Q: The target is an acyl-CoA thioesterase from Chloroflexota: MYSHESLIRVRYAETDAMGVVHHSSYIVWFELARTDWLEARGYSYAEFEATGYYLVVTEIGARYLRPARYGHDVIVRATLTEPRSRGLRYDYEVRHGGTQEVLITGFSRHILTDHQGNIRKFPAYMWETLQGPKET

The starting nanobody, numbered sequentially along its chain, is: QVQLVESGGGLVQAGGSLRLSCAASGSIFSSGIMGWYRQAPGKERELVAAINSSGGGTYYADSVKGRFTISRDNAKNTVYLQMNSLKPEDTAVYYCAARIDESRSPYWGQGTQVTVSS

Here is the predicted structure of the unmutated complex.
Amino acid sequence: MYSHESLIRVRYAETDAMGVVHHSSYIVWFELARTDWLEARGYSYAEFEATGYYLVVTEIGARYLRPARYGHDVIVRATLTEPRSRGLRYDYEVRHGGTQEVLITGFSRHILTDHQGNIRKFPAYMWETLQGPKET
Amino acid sequence: QVQLVESGGGLVQAGGSLRLSCAASGSIFSSGIMGWYRQAPGKERELVAAINSSGGGTYYADSVKGRFTISRDNAKNTVYLQMNSLKPEDTAVYYCAARIDESRSPYWGQGTQVTVSS
């Protein structure tokens, strides 16, 4: 699997009055995790965008099994699962950092566009990186 | 300027022990989460262990659970990884990481090599 695990501290601003993480905050954590995933492979998201591309979300989903709460630390695992020439899918798993209990699962689907919104193929060097994990 | 400095790596026989240290230098906020990642040749960097700022919340990868212990000394702003019952498959460069601000990338140390010979 082509994964990265991100360390995240739950912030008060991400929670409702009862200290429960708002359902939309997980979407932000998914984005942070895929940014970390890309950076772990040597590609800055900011540099990627500066060279003329956006990775545009076309679909996103989450299944809320148990809430995260203020004061928790969580681990978000982002896994690249469906690389295509013009798009890709990430799967996500949010776990409680202390108990390792799975709290949320999710996914996102993306297309690659230029800055004018035209759908583009991944550059060859990036496409090779997206094709799958190295076996050793 | 924030720096994370790993130490304690080296060559050890299988079944042996090492203790890694990660000392923060410069300005660091102690409210963050810190962890150890490792990267073996030809493999992706993987999270090995993490610890929260209070020291009560810990995470371990299944491959190291029961053998590795992460701990924290807040007075020294230092995180430790005690590695017992080492196996050749634990051979990797070990990196200390800290995420202090969710809007920014984690801070990374330079890495320390751990080599476990059979």

A: Every structure and outcome here is a prediction, and none rests on a binding measurement.

Q: The binder's I33, in CDR1, rests against the target's L7 and D73. What's the binding outcome of I33M?

A: A large predicted reduction, with no reliable binding pose. Methionine is longer and more flexible than isoleucine and may fit poorly in these particular surroundings, but no contacts are available to confirm that.

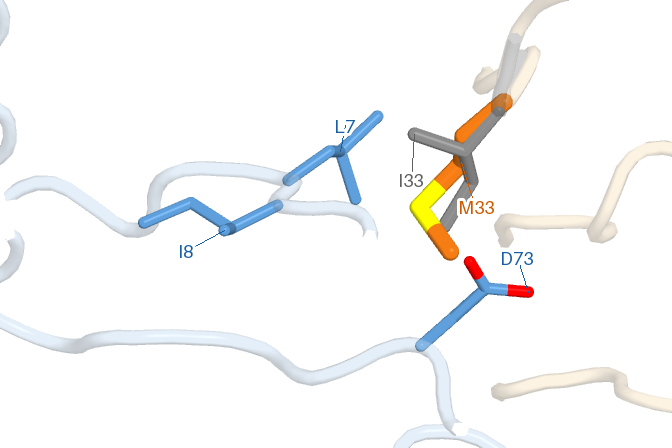
I33M overlaid on the starting pose near target L7, I8 and D73, with the old side chain gray, the new one orange and target residues blue. Here and below, any dashes link polar atoms that lie close in one sampled model; the text follows the consensus of the predictions, so the two can differ.

Q: Binder G32 grazes target R9, and E102 in CDR3 forms a salt bridge with target R11 while lying near the like-charged E14. Following G32Q/I33V/E102Y, how does the binder compare with the incumbent, still the starting design?

A: It is predicted to bind worse, and its placement is uncertain. Tyrosine cannot keep the salt bridge and valine offers target L7 less surface, but the swaps can't be judged separately.

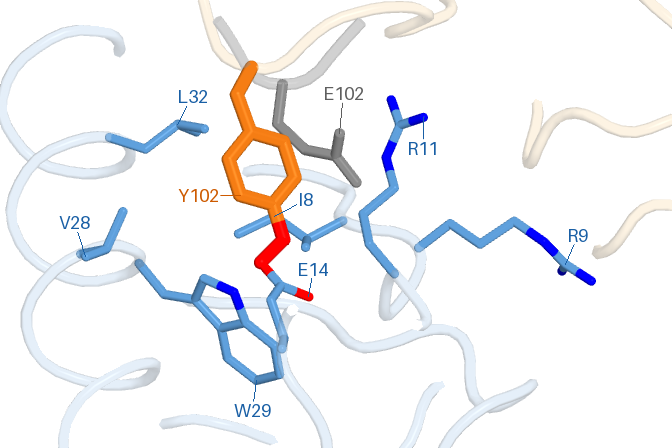
E102Y with target R9, R11, E14 and L32.

Q: Binder M34 brushes target L7. In CDR2, N52 hydrogen-bonds to target D73, and Y59 lies against target I75 and Q100. Would M34F/N52L/Y59R disrupt binding?

A: Yes, severely in the model, which finds no convincing arrangement. Leucine's side chain cannot hydrogen-bond and arginine lacks tyrosine's ring, though any of the swaps could be responsible.

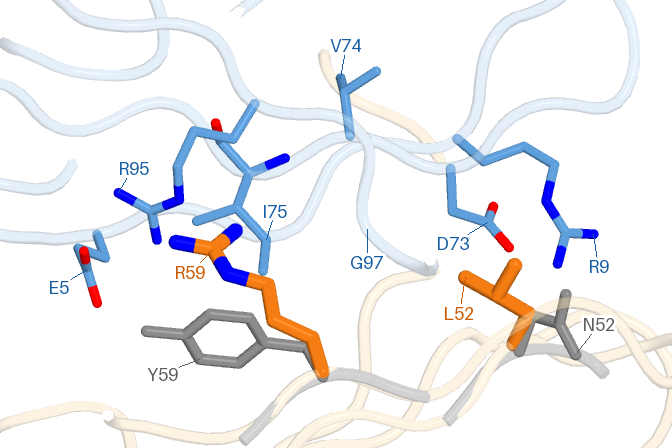
Y59R and N52L overlaid on the incumbent's pose near target D73 and I75.

Q: Binder A50, in CDR2, sits against target L7. What comes of A50L/Y59E/E102A?

A: A steep drop in predicted binding, without a dependable pose. Leucine may crowd target L7, glutamate puts a charge beside the hydrophobic I75, and alanine gives up the salt bridge to R11. Their shares are unknown.

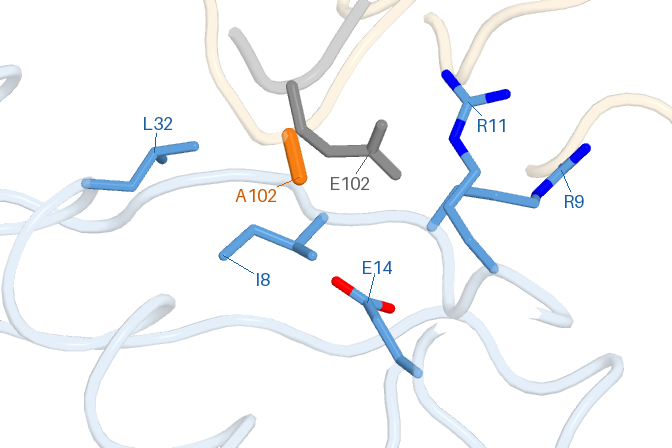
E102A overlaid on the incumbent's pose near target R9, R11 and E14.

Q: Back at binder I33, beside target L7 and D73, how does I33H compare with the incumbent?

A: It is expected to bind far worse and has no settled position on the target. A rigid, polar ring is probably a poor partner for the target's leucine.

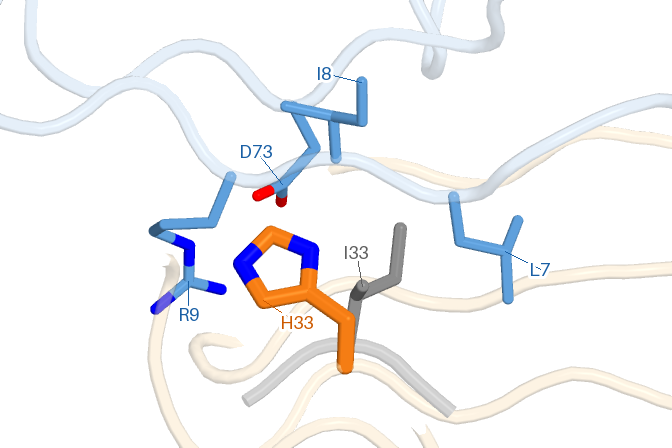
I33H overlaid on the incumbent's pose near target L7, R9 and D73.

Q: Binder S31, in CDR1, hydrogen-bonds through its backbone to target R9. Would S31W/Y59G disrupt binding?

A: Yes, predicted binding falls sharply and the pose becomes unreliable. Glycine leaves nothing to cover target I75 and Q100, although the bulky tryptophan could also contribute.

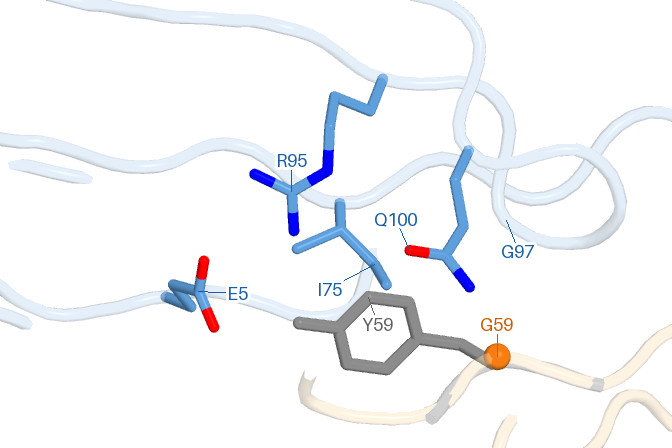
Y59G overlaid on the incumbent's pose near target I75 and Q100.

Q: What's the outcome of N52S, at the binder residue that hydrogen-bonds to target D73?

A: A predicted improvement, making this variant the incumbent. The serine only skims target D73, so the contacts don't explain the gain. The hydrogen bond seems dispensable, and a smaller residue may leave its neighbours more room.

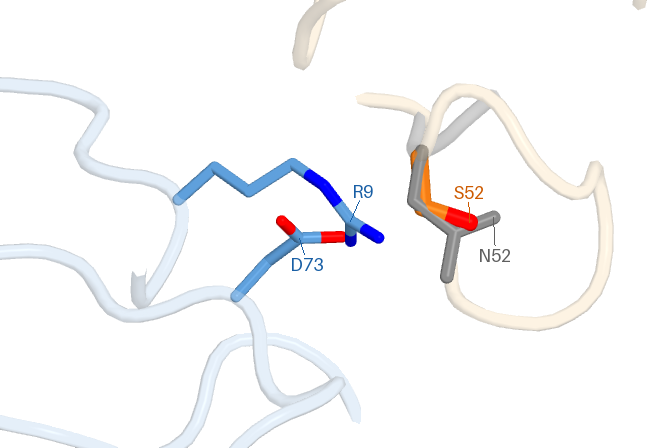
N52S with target R9 and D73.

Q: In CDR3, binder R104 lightly touches target L32 and D36, and S105 hydrogen-bonds to target E39. How does Y59H/R104N/S105P compare with the incumbent?

A: It binds far worse in the prediction, with no trustworthy pose. Proline removes the hydroxyl and constrains the loop, while histidine is a smaller, more polar cover for target I75. No single cause can be picked out.

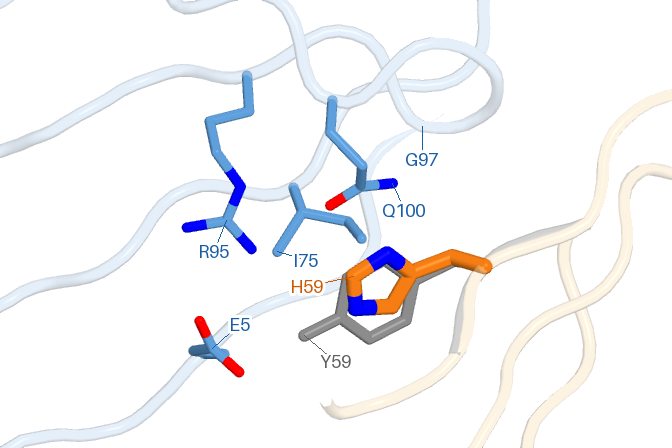
Y59H overlaid on the incumbent's pose near target I75 and Q100.

Q: Binder P106, in CDR3, leans on target D36, and I33 still meets target L7 and D73. Would I33M/P106L disrupt binding?

A: No, it greatly enhances predicted binding, and both swaps are kept. M33 retains those contacts and reaches target I75 and G97, while L106 hardly meets D36. Binder S105 loses its bond to target E39, but binder E102 gains a backbone hydrogen bond to target R11, and binder R104 bonds to the backbone of target R9, despite nearing the positive R11.

Removing proline may let CDR3 settle differently. Since I33M alone hurt the starting design, methionine apparently needs S52, L106 or both.

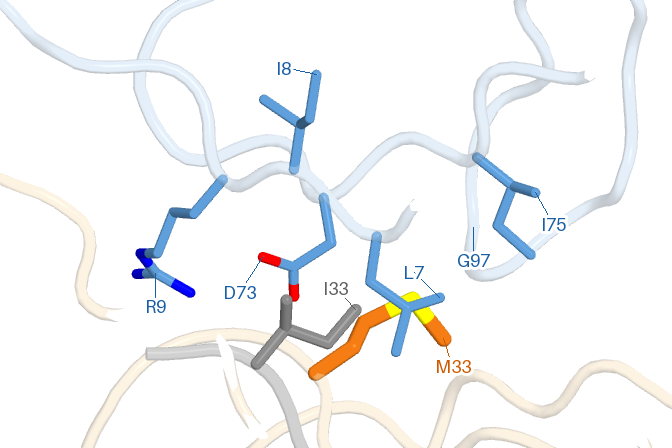
I33M with target L7, D73, I75 and G97.

Q: What's the outcome of Y59Q alone, replacing the binder's ring against target I75 and Q100?

A: A large computed reduction, and no credible pose. This isolates position 59 and suggests that the broad aromatic face matters, since a flexible polar amide would cover target I75 poorly.

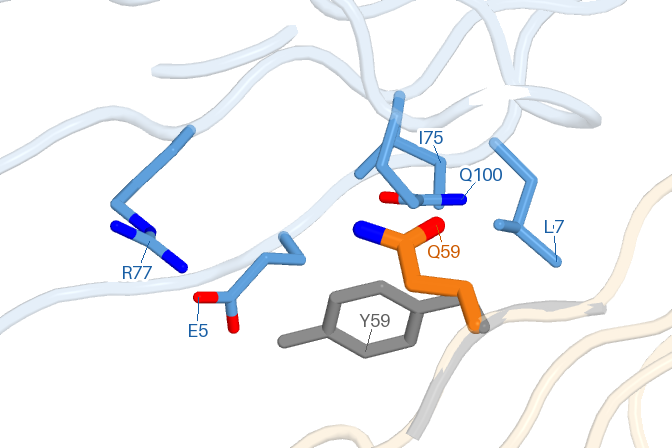
Y59Q overlaid on the incumbent's pose near target I75 and Q100.

Q: Binder R104 now bonds to the backbone of target R9, forms a salt bridge with E14 and lies against R11 and L32. How does R104M compare with the incumbent?

A: It is predicted to bind far worse. Methionine keeps only the contact with target L32. It mimics arginine's hydrocarbon stem but lacks the charged tip, whose bonds probably outweigh any repulsion from target R11.

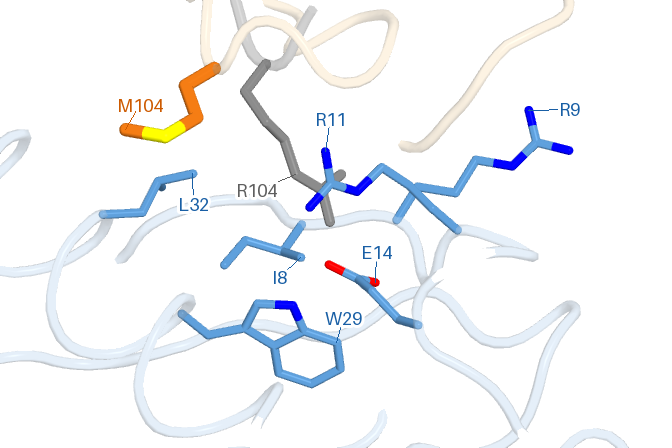
R104M with target R9, R11, E14 and L32.

Q: Binder E102 holds target R11 through a backbone hydrogen bond, near R104's network. Would E102R/R104G disrupt binding?

A: Yes, heavily, according to a prediction that yields no firm pose. Losing the R104 side chain could suffice, given R104M, and an arginine near target R11 may add repulsion.

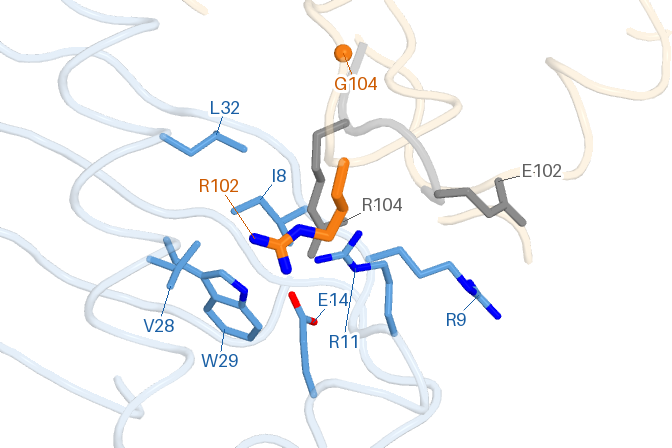
E102R and R104G overlaid on the incumbent's pose near target R9, R11 and E14.

Q: Binder S54, in CDR2, has no lasting contact with the target. What comes of S54D?

A: An improvement in predicted binding, so the swap is carried forward. The aspartate makes only glancing contact with target R9. Attraction between opposite charges is plausible, but no salt bridge appears.

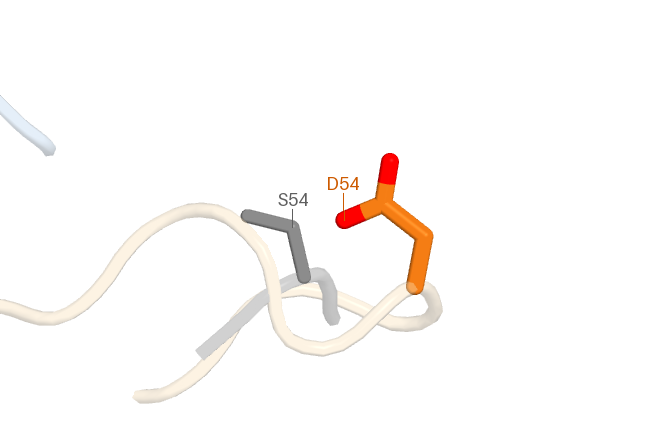
S54D, with no target residue close enough to be drawn.

Q: Binder E102 now rests on target R11 as well as bonding to it through the backbone. How does E102K compare with the incumbent?

A: It is expected to bind far worse. The backbone bond survives, but the packing goes. In this setting, a positive lysine may be unwelcome beside the target's arginine.

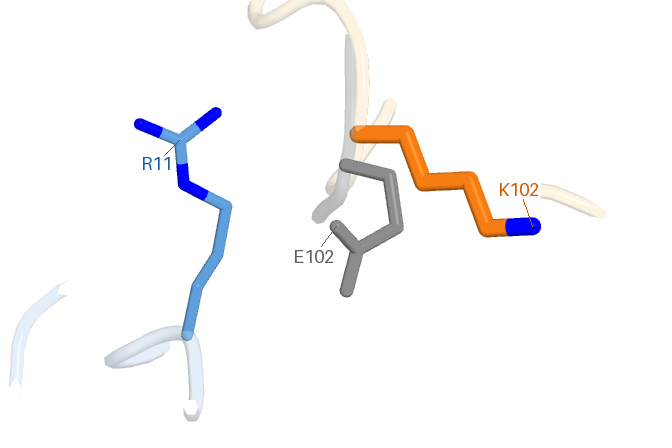
E102K with target R11.

Q: Binder S31 no longer touches the target consistently. Would S31D/E102K, which also replaces the glutamate on target R11, disrupt binding?

A: Yes, predicted binding is again far worse. D31 finds no stable partner, and K102 keeps only the backbone bond. The added negative charge evidently doesn't offset the lysine swap.

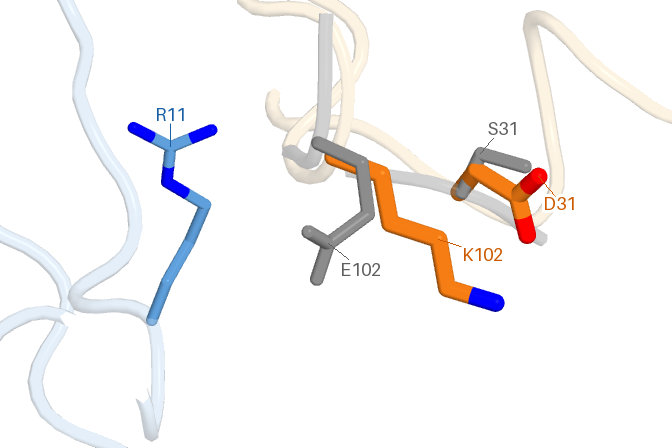
E102K and S31D with target R11.

Q: Neither binder G32 in CDR1 nor I100 in CDR3 now makes regular target contact. What's the outcome of G32F/I100N/E102K?

A: A predicted improvement, and all three swaps enter the incumbent. F32 and N100 make no persistent target contact, and K102 again has just its backbone bond, so the contacts offer no explanation. As E102K alone was harmful, one or both companions presumably compensate, perhaps by shaping the loops.

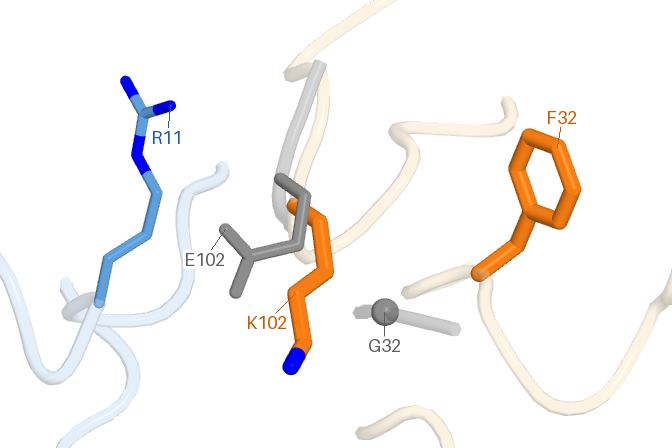
E102K and G32F with target R11.

Q: Binder G35, at the end of CDR1, only just reaches target L7. How does G35W compare with the incumbent?

A: It binds far worse in the model. Tryptophan presses against target L7, binder M33 picks up target I8 and R9, and binder Y37 gains a hydrogen bond to target H4. Despite the extra contacts, the large ring may strain the fit where glycine left space.

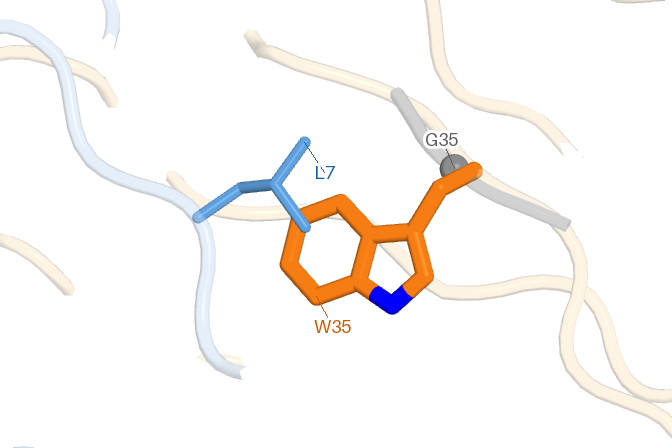
G35W with target L7.

Q: Which design is best overall?

A: The one carrying G32F/I33M/N52S/S54D/I100N/E102K/P106L, which has a confidently modelled interface and far better predicted binding than the start: QVQLVESGGGLVQAGGSLRLSCAASGSIFSSFMMGWYRQAPGKERELVAAISSDGGGTYYADSVKGRFTISRDNAKNTVYLQMNSLKPEDTAVYYCAARNDKSRSLYWGQGTQVTVSS

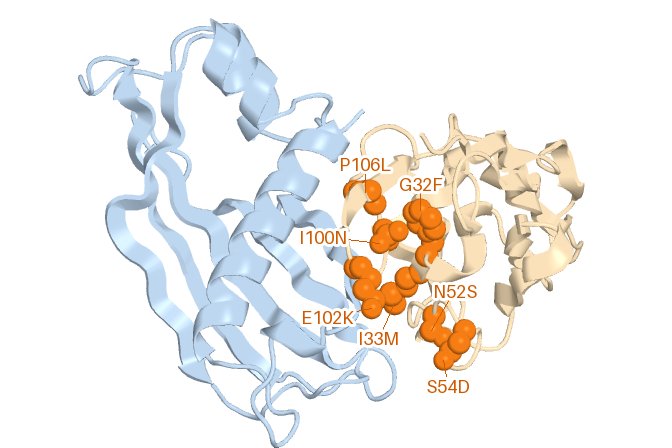
The whole final complex, with the target pale blue, the binder pale orange and side chains that differ from the start as orange spheres.

Q: What does this target want from a binder?

A: The predictions favor hydrophobic cover for the target's strand residues L7 and I75. Binder M33, L47 and the small A50 meet L7, while L47 and Y59 meet I75. Keep the aromatic ring at 59, since every variant replacing it fares far worse.

They also favor arginine at binder 104, which bonds to the target's R9 backbone and pairs with E14. Binder R99 similarly joins the target's L7 backbone and D36. In the framework, Y37 and E44 bond to the target's backbone at E5 and S3, and E44 pairs with target R41. R99, Y37 and E44 are never swapped, so their importance is inferred from contacts alone.

At the binder's edge, the predictions prefer serine at 52 and aspartate at 54. They argue against tryptophan at 35, histidine at 33 and loss of the charged tip at 104. Some swaps are favored only in company: M33 succeeds alongside S52 and L106, and K102 alongside F32 and N100, so neither should be transferred on its own.